# A nanobody against an Ig-like domain from Blautia

The nanobody covered one side of an Ig-like domain-containing protein from Blautia. This surface comprised a strand, part of a neighbouring strand, and the loops and short helical turns around them.

Target sequence: MYRCIVTDINGDVLTSESCLISYPVSFAITAQPESKIEAEDGDTITLKVEASGSGLTYQWQYSVDGGKNWNNMSSAMGKKNSFSTIMNSIFNGRLYCCIVTDASGETLISETCKIGYSVNAENALAS

Starting nanobody: DVQLVESGGGLVQPGGSLRLSCAASESPESTTFDAWYRQGPGEQRELVAVIYEPQQTFYADSVKGRFTISRDNAKNMVYLLMSNLRPEDTAVYYCNRFVPNPWGQGTQVTVSS

Modelled complex:
């Protein structure tokens, strides 16, 4: 009588009377945020990242100076994989990224998302 | 189903004041904003004011210095104090607190000329 013991790359142990092998869950960002969001005043905009792994935590950061300095979003919403806000001039030109941390304390940083007004406002002004 | 109920509108003379209220049947789970919009006759709905966690605010230029947005998290309420009202402030006022937002009926503000 044999038991199969399987340890995945994350150190998880599986034991069964028949060998049951599951795929390990690797730590990765599986969907990046949009590289650019264009919206108008009053539009609801949503920033989102998707990741795989164990015990994931999130911290959104923003930059108002083209990526030279970054600030943590201080609210509980900045600690989720997605957040929504209402577009207005405060967000115009902002960059966002998200730091994802797994249970081991390893981190990944998402690609950046730039928020801005659409170009259609310039066309209306020019006519 | 989540419901929003705006109240506190009415008829007021130019220079007058009103306080609008927005009640929600549930607390928002995934948002940290509360906002007021308005829609005048024949116009599209426009942003008036936003309050964010922790306490940051935004106001449209047309109302800056006259309107104040606030909230009471314990009562799950958001308010708009409108002072020095003008005829161009005449509109139906709506709150936005959810994604997606279940727009209410709004509350009519009429500033007599």
């Amino acid at each position: 009588m044999y038991r199969c013991i399987v340890t995945d790359i994350n150190g998880d142990v599986l034991t069964s009377e028949s060998c049951l092998i599951s795929y390990p869950v690797s730590f990765a960002i599986t969907a990046q945020p949009e590289s650019k969001i264009e919206a108008e005043d009053g539009d609801t905009i949503t920033l989102k990242v998707e990741a795989s792994g164990s015990g994931l935590t999130y911290q959104w950061q923003y930059s108002v100076d083209g990526g030279k300095n970054w600030n943590n979003m201080s609210s509980a919403m900045g600690k989720k994989n997605s957040f929504s806000t209402i577009m207005n001039s405060i967000f115009n030109g902002r960059l966002y990224c998200c730091i994802v941390t797994d249970a081991s304390g390893e981190t990944l940083i998402s690609e950046t998302c730039k928020i801005g007004y659409s170009v259609n406002a310039e066309n209306a002004l020019a006519s | 189903d989540v419901q929003l109920v705006e109240s506190g509108g009415g008829l007021v003379q130019p220079g007058g004041s009103l306080r609008l209220s927005c009640a929600a049947s549930e607390s928002p789970e995934s948002t940290t904003f509360d906002a007021w919009y308005r829609q005048g006759p024949g116009e599209q709905r426009e942003l008036v004011a936003v309050i964010y966690e922790p306490q940051q605010t935004f106001y449209a230029d047309s109302v800056k210095g006259r309107f104040t947005i606030s909230r009471d998290n314990a009562k799950n309420m958001v308010y708009l104090l409108m002072s020095n009202l003008r005829p161009e402030d005449t509109a139906v006022y709506y709150c936005n607190r959810f994604v997606p937002n279940p727009w209410g009926q709004g509350t009519q503000v009429t500033v007599s000329s």

All structures and binding effects were computed rather than measured, and the predictions may be mistaken. Numbering runs sequentially along each chain, without an antibody scheme.

Initially, nanobody Phe33 lay against the target's Ser84–Ile86 strand, and framework Tyr37 and Leu47 met target Gly42 and Ile86. CDR1 reached toward target Lys80, CDR2 toward Ile90 and Phe91, and CDR3 toward Thr44. Each mutant carried substitutions in the nanobody and was compared with the working design, the best so far.

## The CDR1 and CDR2 contacts

Ser30Ala/Glu53Ala removed polar groups from CDR1, where Ser30 grazed target Met77 and Lys80, and CDR2, where Glu53 grazed Ser75. Predicted affinity fell sharply, and no reliable pose emerged. Such faint contacts did not explain the loss.

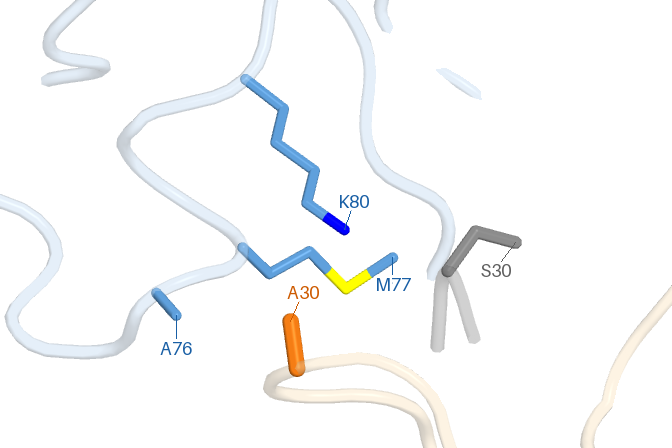
Ser30Ala overlaid on the earlier pose, with the old side chain gray, the new one orange, and target Met77 and Lys80 blue. The close-ups each come from a single predicted structure, whose polar contacts are dashed; a bond that most other predictions lack is treated as absent in the text.

Val50Leu/Phe58Tyr altered CDR2, where Val50 contacted target Ile86 and Phe58 lay against Asn88 and Ile90. The pair was expected to enhance affinity and became the working design. Both residues kept their partners. Nanobody Tyr52 lost its hydrogen bonds to target Ile86 and Asn88 but gained packing on Ile90, while Pro54 met target Ser75. Better packing may have outweighed the lost bonds, though neither substitution was isolated.

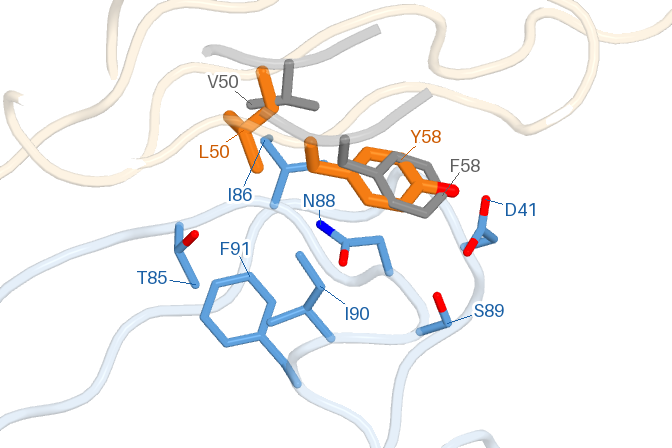
Val50Leu and Phe58Tyr beside target Ile86, Asn88 and Ile90.

Thr32Asn/Leu50Phe replaced a threonine that skimmed target Met77 and Ser84, and the leucine on Ile86. The calculation strongly disfavored it and found no dependable pose. A rigid ring may have crowded Ile86, although the asparagine could also have been responsible.

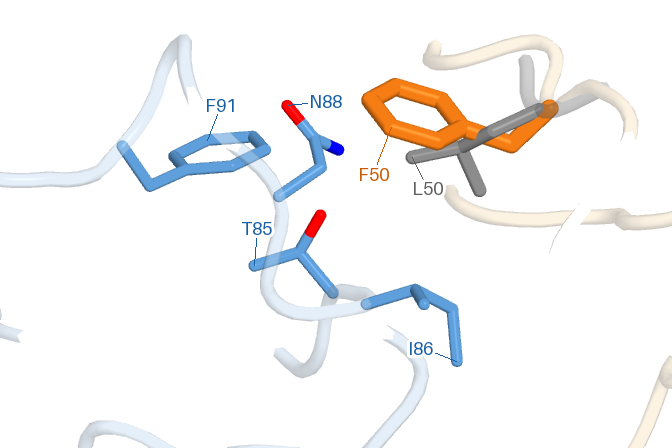
Leu50Phe superposed on the earlier pose near target Ile86 and Phe91.

In the working design, Ser30 hydrogen-bonded to target Lys80 and Tyr52 rested on Ile90 and Phe91. Replacing both in Ser30Asp/Tyr52Asn was predicted to be highly deleterious. Asp30 formed a salt bridge with Lys80 and Asn52 a hydrogen bond to target Thr85, but the Tyr52 and Pro54 packing disappeared. The new polar contacts probably could not compensate for uncovering a hydrophobic patch.

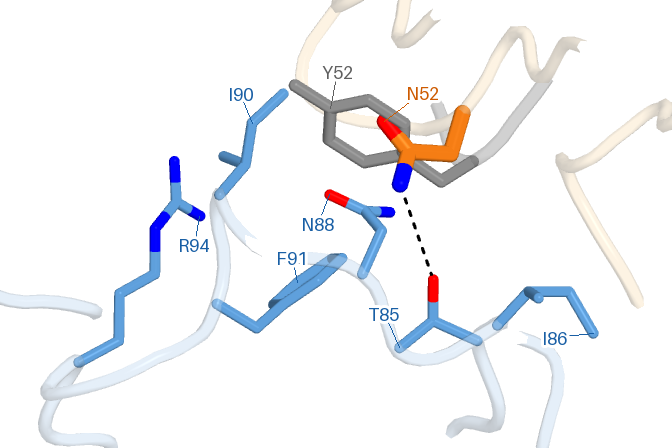
Tyr52Asn among target Thr85, Ile90 and Phe91.

## The central strand and its flanks

Phe33Ser/Tyr58Phe removed the ring spanning target Thr44, Ser84, Thr85 and Ile86, and the hydroxyl of the tyrosine on Asn88 and Ile90. It was expected to reduce affinity greatly, and its placement was uncertain. Since the starting design had accommodated Phe58, lost packing at position 33 was the likelier cause.

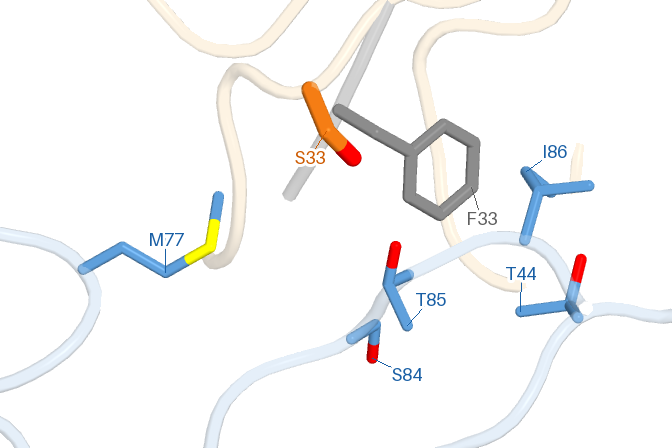
Phe33Ser overlaid on the earlier pose across target Thr44 and Ser84–Ile86.

Thr31Ser/Glu53Ala trimmed Thr31, which lay against target Lys80 and shared a backbone hydrogen bond with Ser84, and Glu53, which now contacted Met73. Predicted affinity dropped steeply, with no settled pose. Serine can make the same backbone bond, so threonine's branched shape or the glutamate contact may have mattered.

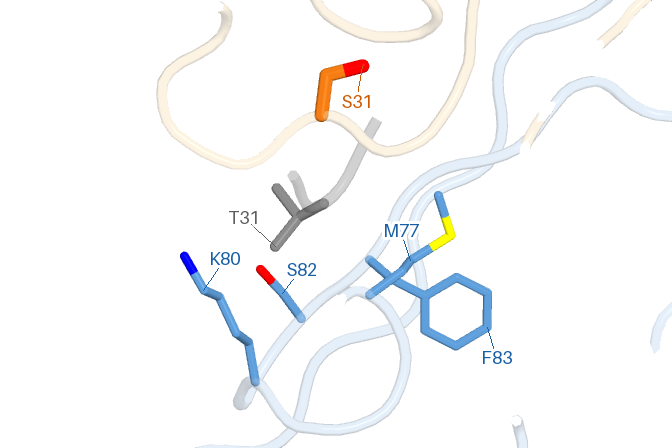
Thr31Ser superposed on the earlier pose near target Lys80 and Phe83.

Phe33Tyr/Val99Glu added a hydroxyl to the ring on the central strand and replaced the CDR3 valine touching target Thr44. The combination was predicted to be very harmful, and no convincing complex was obtained. Burying a charge where valine had packed could have been costly.

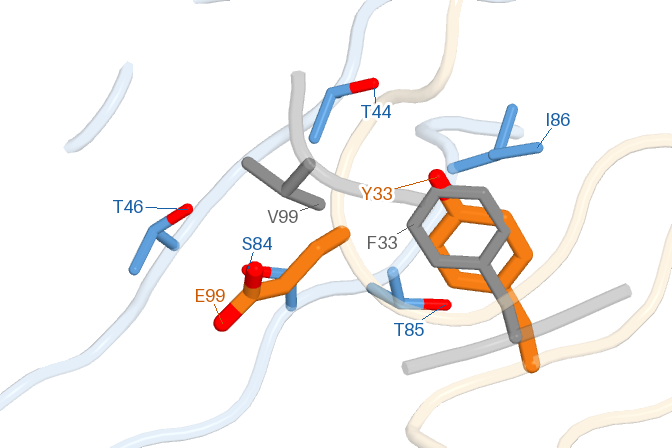
Phe33Tyr and Val99Glu near target Thr44, Thr85 and Ile86.

Phe33Tyr/Leu50Val paired the same ring substitution with a shorter side chain against target Ile86. It was predicted to be about neutral and was not adopted. Tyr33 kept only the Thr85 and Ile86 contacts. Nanobody Tyr52 hydrogen-bonded to target Thr85, Ile86 and Asn88 but left Ile90, and Pro54 left Ser75. Hydrogen bonding apparently offset lost packing. Tolerance of Tyr33 here cast suspicion on Glu99 in the preceding mutant, although position 50 also differed.

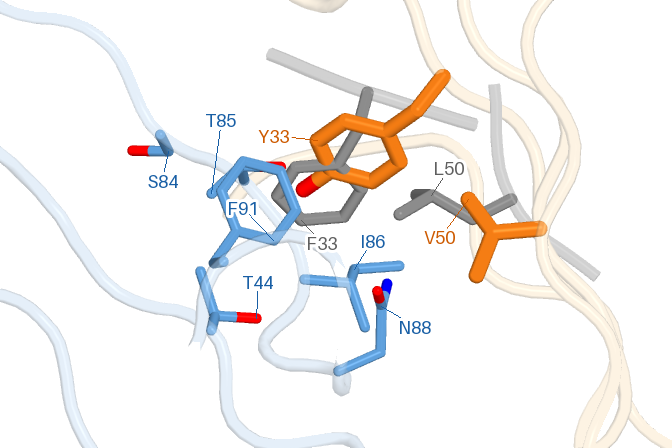
Phe33Tyr and Leu50Val beside target Thr85, Ile86 and Asn88.

Tyr58Gln/Val99Thr made both flanks more polar, replacing the ring on target Asn88 and Ile90 and the valine on Thr44. The calculation heavily disfavored this mutant, which adopted a different pose. Gln58 hydrogen-bonded to target Ser89, while Thr99 only brushed Met77. The original side chains may have held the nanobody's orientation through their packing.

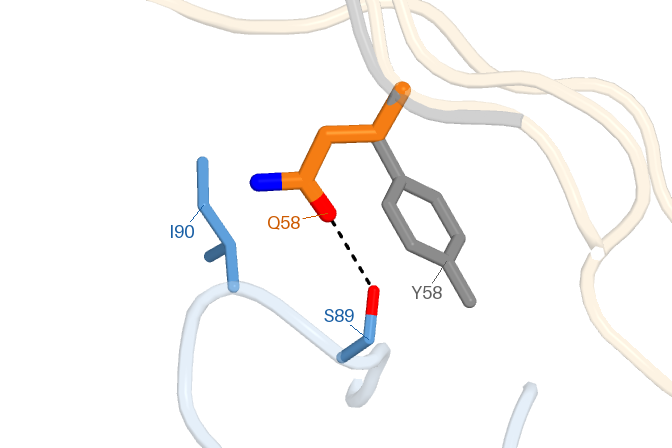
Tyr58Gln near target Ser89 and Ile90, with the old binder laid onto the new pose.

## The Met77–Lys80 edge and the aromatic contacts

Thr32Trp/Tyr52Lys enlarged the residue lightly touching target Met77 and Ser84 and replaced the ring on Ile90 and Phe91. A large reduction in affinity was expected, and no pose was credible. Lysine probably suited the hydrophobic patch poorly, and tryptophan may have been too bulky.

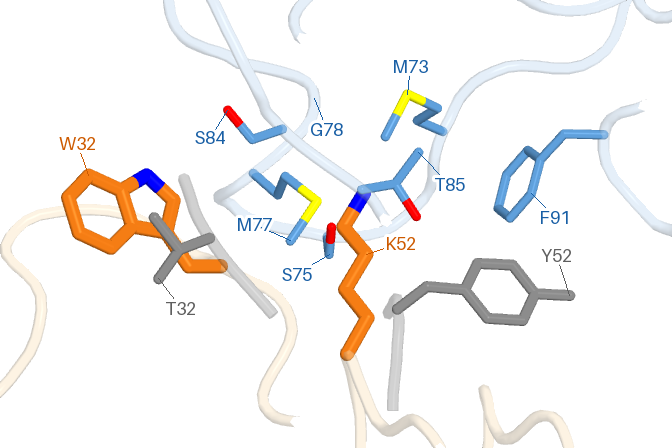
Thr32Trp and Tyr52Lys overlaid on the earlier pose near target Met77, Ser84 and Phe91.

Thr31His/Phe33Trp enlarged two CDR1 residues, one beside target Lys80 and Ser84, the other across Thr44 and the central strand. Predicted affinity fell far, leaving the binding mode undefined. Either ring might have disturbed the loop's close approach to the strand.

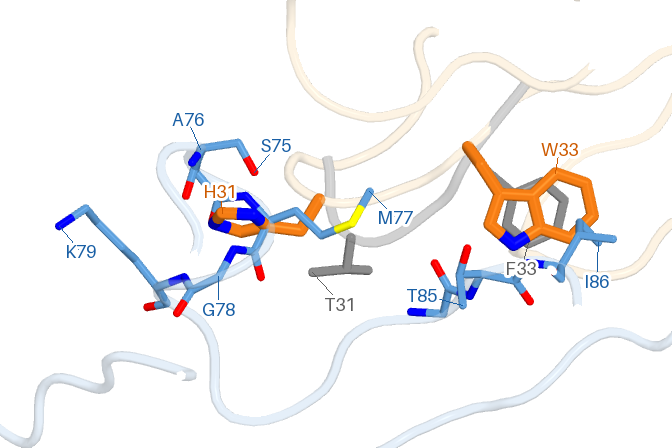
Thr31His and Phe33Trp superposed on the earlier pose near target Met77 and Ser84–Ile86.

Ser30Glu/Thr32Phe replaced the serine bonded to target Lys80 and the threonine at the fringe of Met77 and Ser84. It was predicted to be strongly deleterious. Phe32 packed against Met77 and Lys80, but Glu30 found no lasting partner. Added packing was thus insufficient, perhaps because the serine's hydrogen bond was lost or the ring strained the loop.

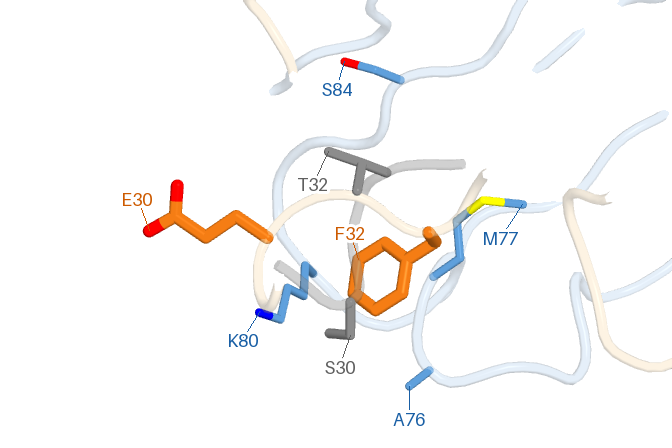
Ser30Glu and Thr32Phe beside target Met77, Lys80 and Ser84.

Thr31Gly/Leu50Val removed the side chain against target Lys80 and shortened the one on Ile86. The calculation disfavored it by a wide margin and could not place it reliably. Because Val50 had been tolerated elsewhere, glycine was the likelier cause, possibly loosening the backbone that bonded to target Ser84.

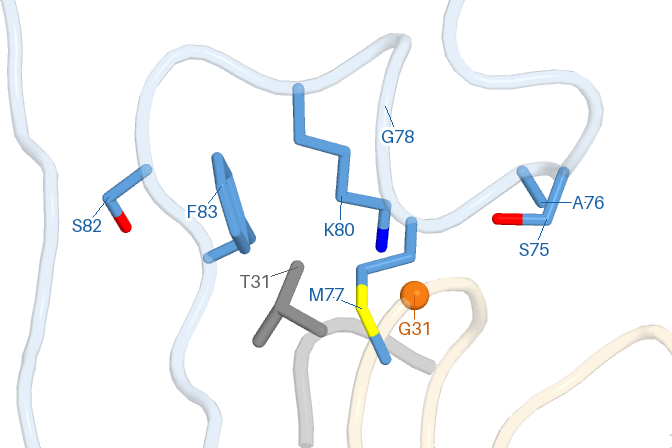
Thr31Gly overlaid on the earlier pose near target Met77, Lys80 and Phe83.

Thr32Lys/Tyr58Phe put a positive charge at the position skirting target Met77 and Ser84 and removed the hydroxyl from the ring on Asn88 and Ile90. The pair was predicted to be severely harmful, with no clear pose. Repulsion from nearby target Lys80 was a plausible reason.

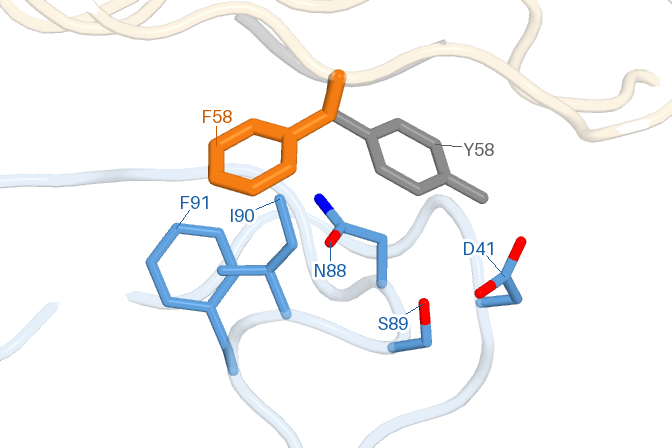
Tyr58Phe superposed on the earlier pose beside target Asn88 and Ile90.

Thr31Glu/Tyr58Phe combined that same hydroxyl removal with an acid in place of the threonine touching target Lys80 and Ser84. Predicted affinity declined sharply, and the complex was poorly defined. Despite its complementary charge, glutamate may have lacked the compact shape of threonine, though a contribution from Phe58 could not be excluded.

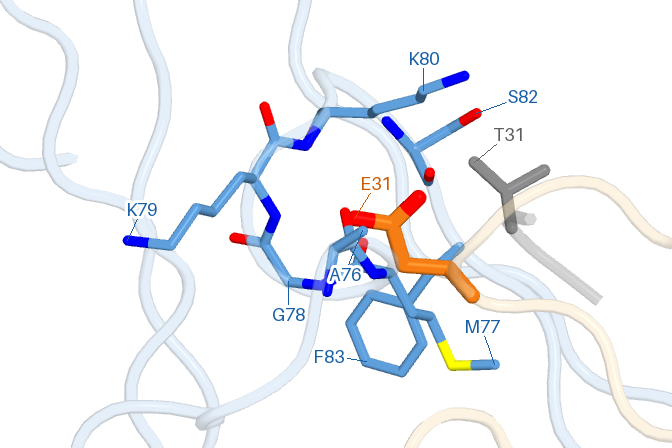
Thr31Glu overlaid on the earlier pose near target Lys79, Lys80 and Phe83.

Phe33Leu/Tyr52Asn replaced the rings over the target's central strand and its Ile90–Phe91 patch. This was expected to reduce affinity substantially, and no trustworthy pose resulted. The smaller side chains probably covered too little surface. Asn52 had already appeared in a disfavored mutant, so the effect of Leu33 remained unresolved.

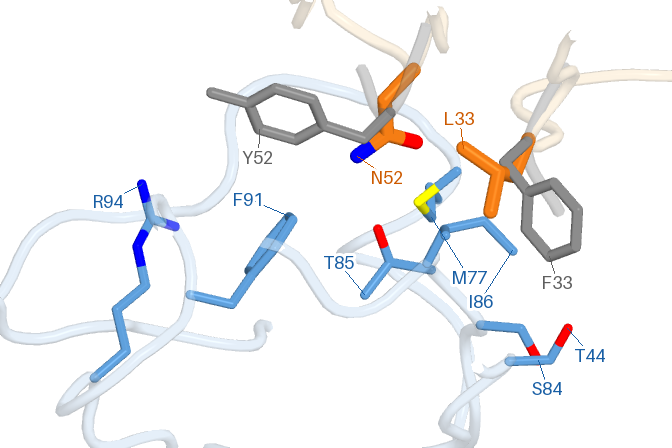
Phe33Leu and Tyr52Asn superposed on the earlier pose near target Thr85, Ile86 and Phe91.

Thr32Asp/Gln55Gly changed the threonine in marginal contact with target Met77 and Ser84, and a CDR2 glutamine with no stable target contact. Predicted affinity rose, and both substitutions entered the working design. Asp32 formed a salt bridge with target Lys80, hydrogen-bonded to the Ser84 backbone, and packed against Met77, Phe83 and Ser84. A short acid seemed to suit this site in both reach and charge. Gly55 remained off the interface, but an effect on loop shape was possible.

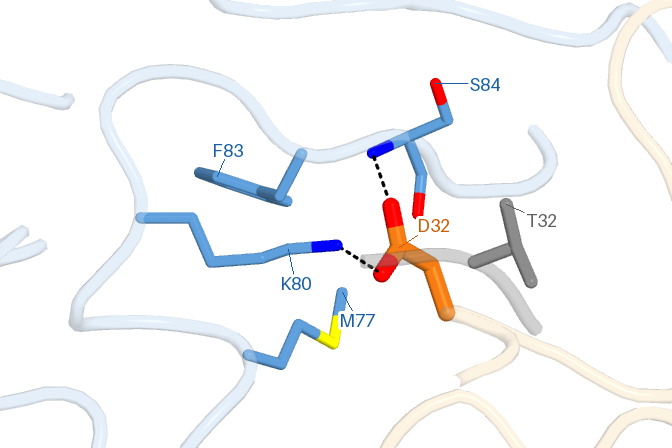
Thr32Asp among target Met77, Lys80, Phe83 and Ser84.

## The complete interface

The best design carried Thr32Asp/Val50Leu/Gln55Gly/Phe58Tyr. Its interface was modelled with confidence, and its predicted affinity was far above that of the starting nanobody.

Final nanobody: DVQLVESGGGLVQPGGSLRLSCAASESPESTDFDAWYRQGPGEQRELVALIYEPGQTYYADSVKGRFTISRDNAKNMVYLLMSNLRPEDTAVYYCNRFVPNPWGQGTQVTVSS

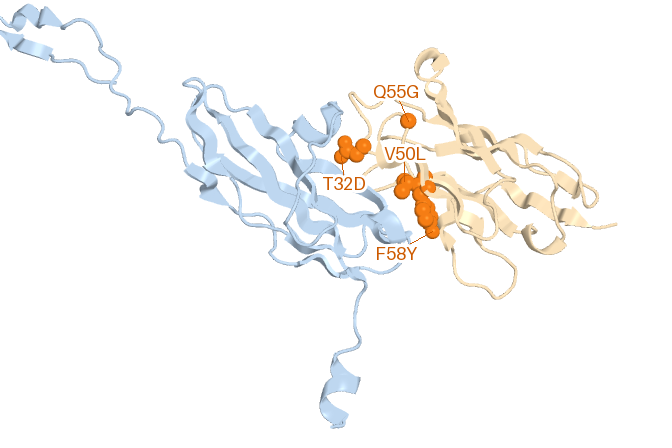
The final complex, with the target pale blue, the nanobody pale orange, and side chains differing from the start as orange spheres.

## What the target wants from a binder

Because substitutions came in pairs, individual preferences were inferred. The predictions favored hydrophobic cover of the central strand, with phenylalanine or possibly tyrosine at nanobody position 33 and Leu47 and Leu50 against target Ile86. They also favored aromatic Tyr52 and Tyr58 over the target's Asn88–Phe91 stretch. Nonpolar Val99 on target Thr44 and Tyr37, bonded to the Gly42 backbone, completed that face.

At the other edge, the calculation favored a short acid at position 32 facing target Lys80, with Ser30 and Thr31 preserved and Glu53 retained near target Met73 and Ser75. The changes to avoid, according to the predictions, were bulky or positive residues at 32, any tested replacement of Thr31, a large ring at 50, and trading the packing at 33, 52, 58 or 99 for non-aromatic polar or charged side chains.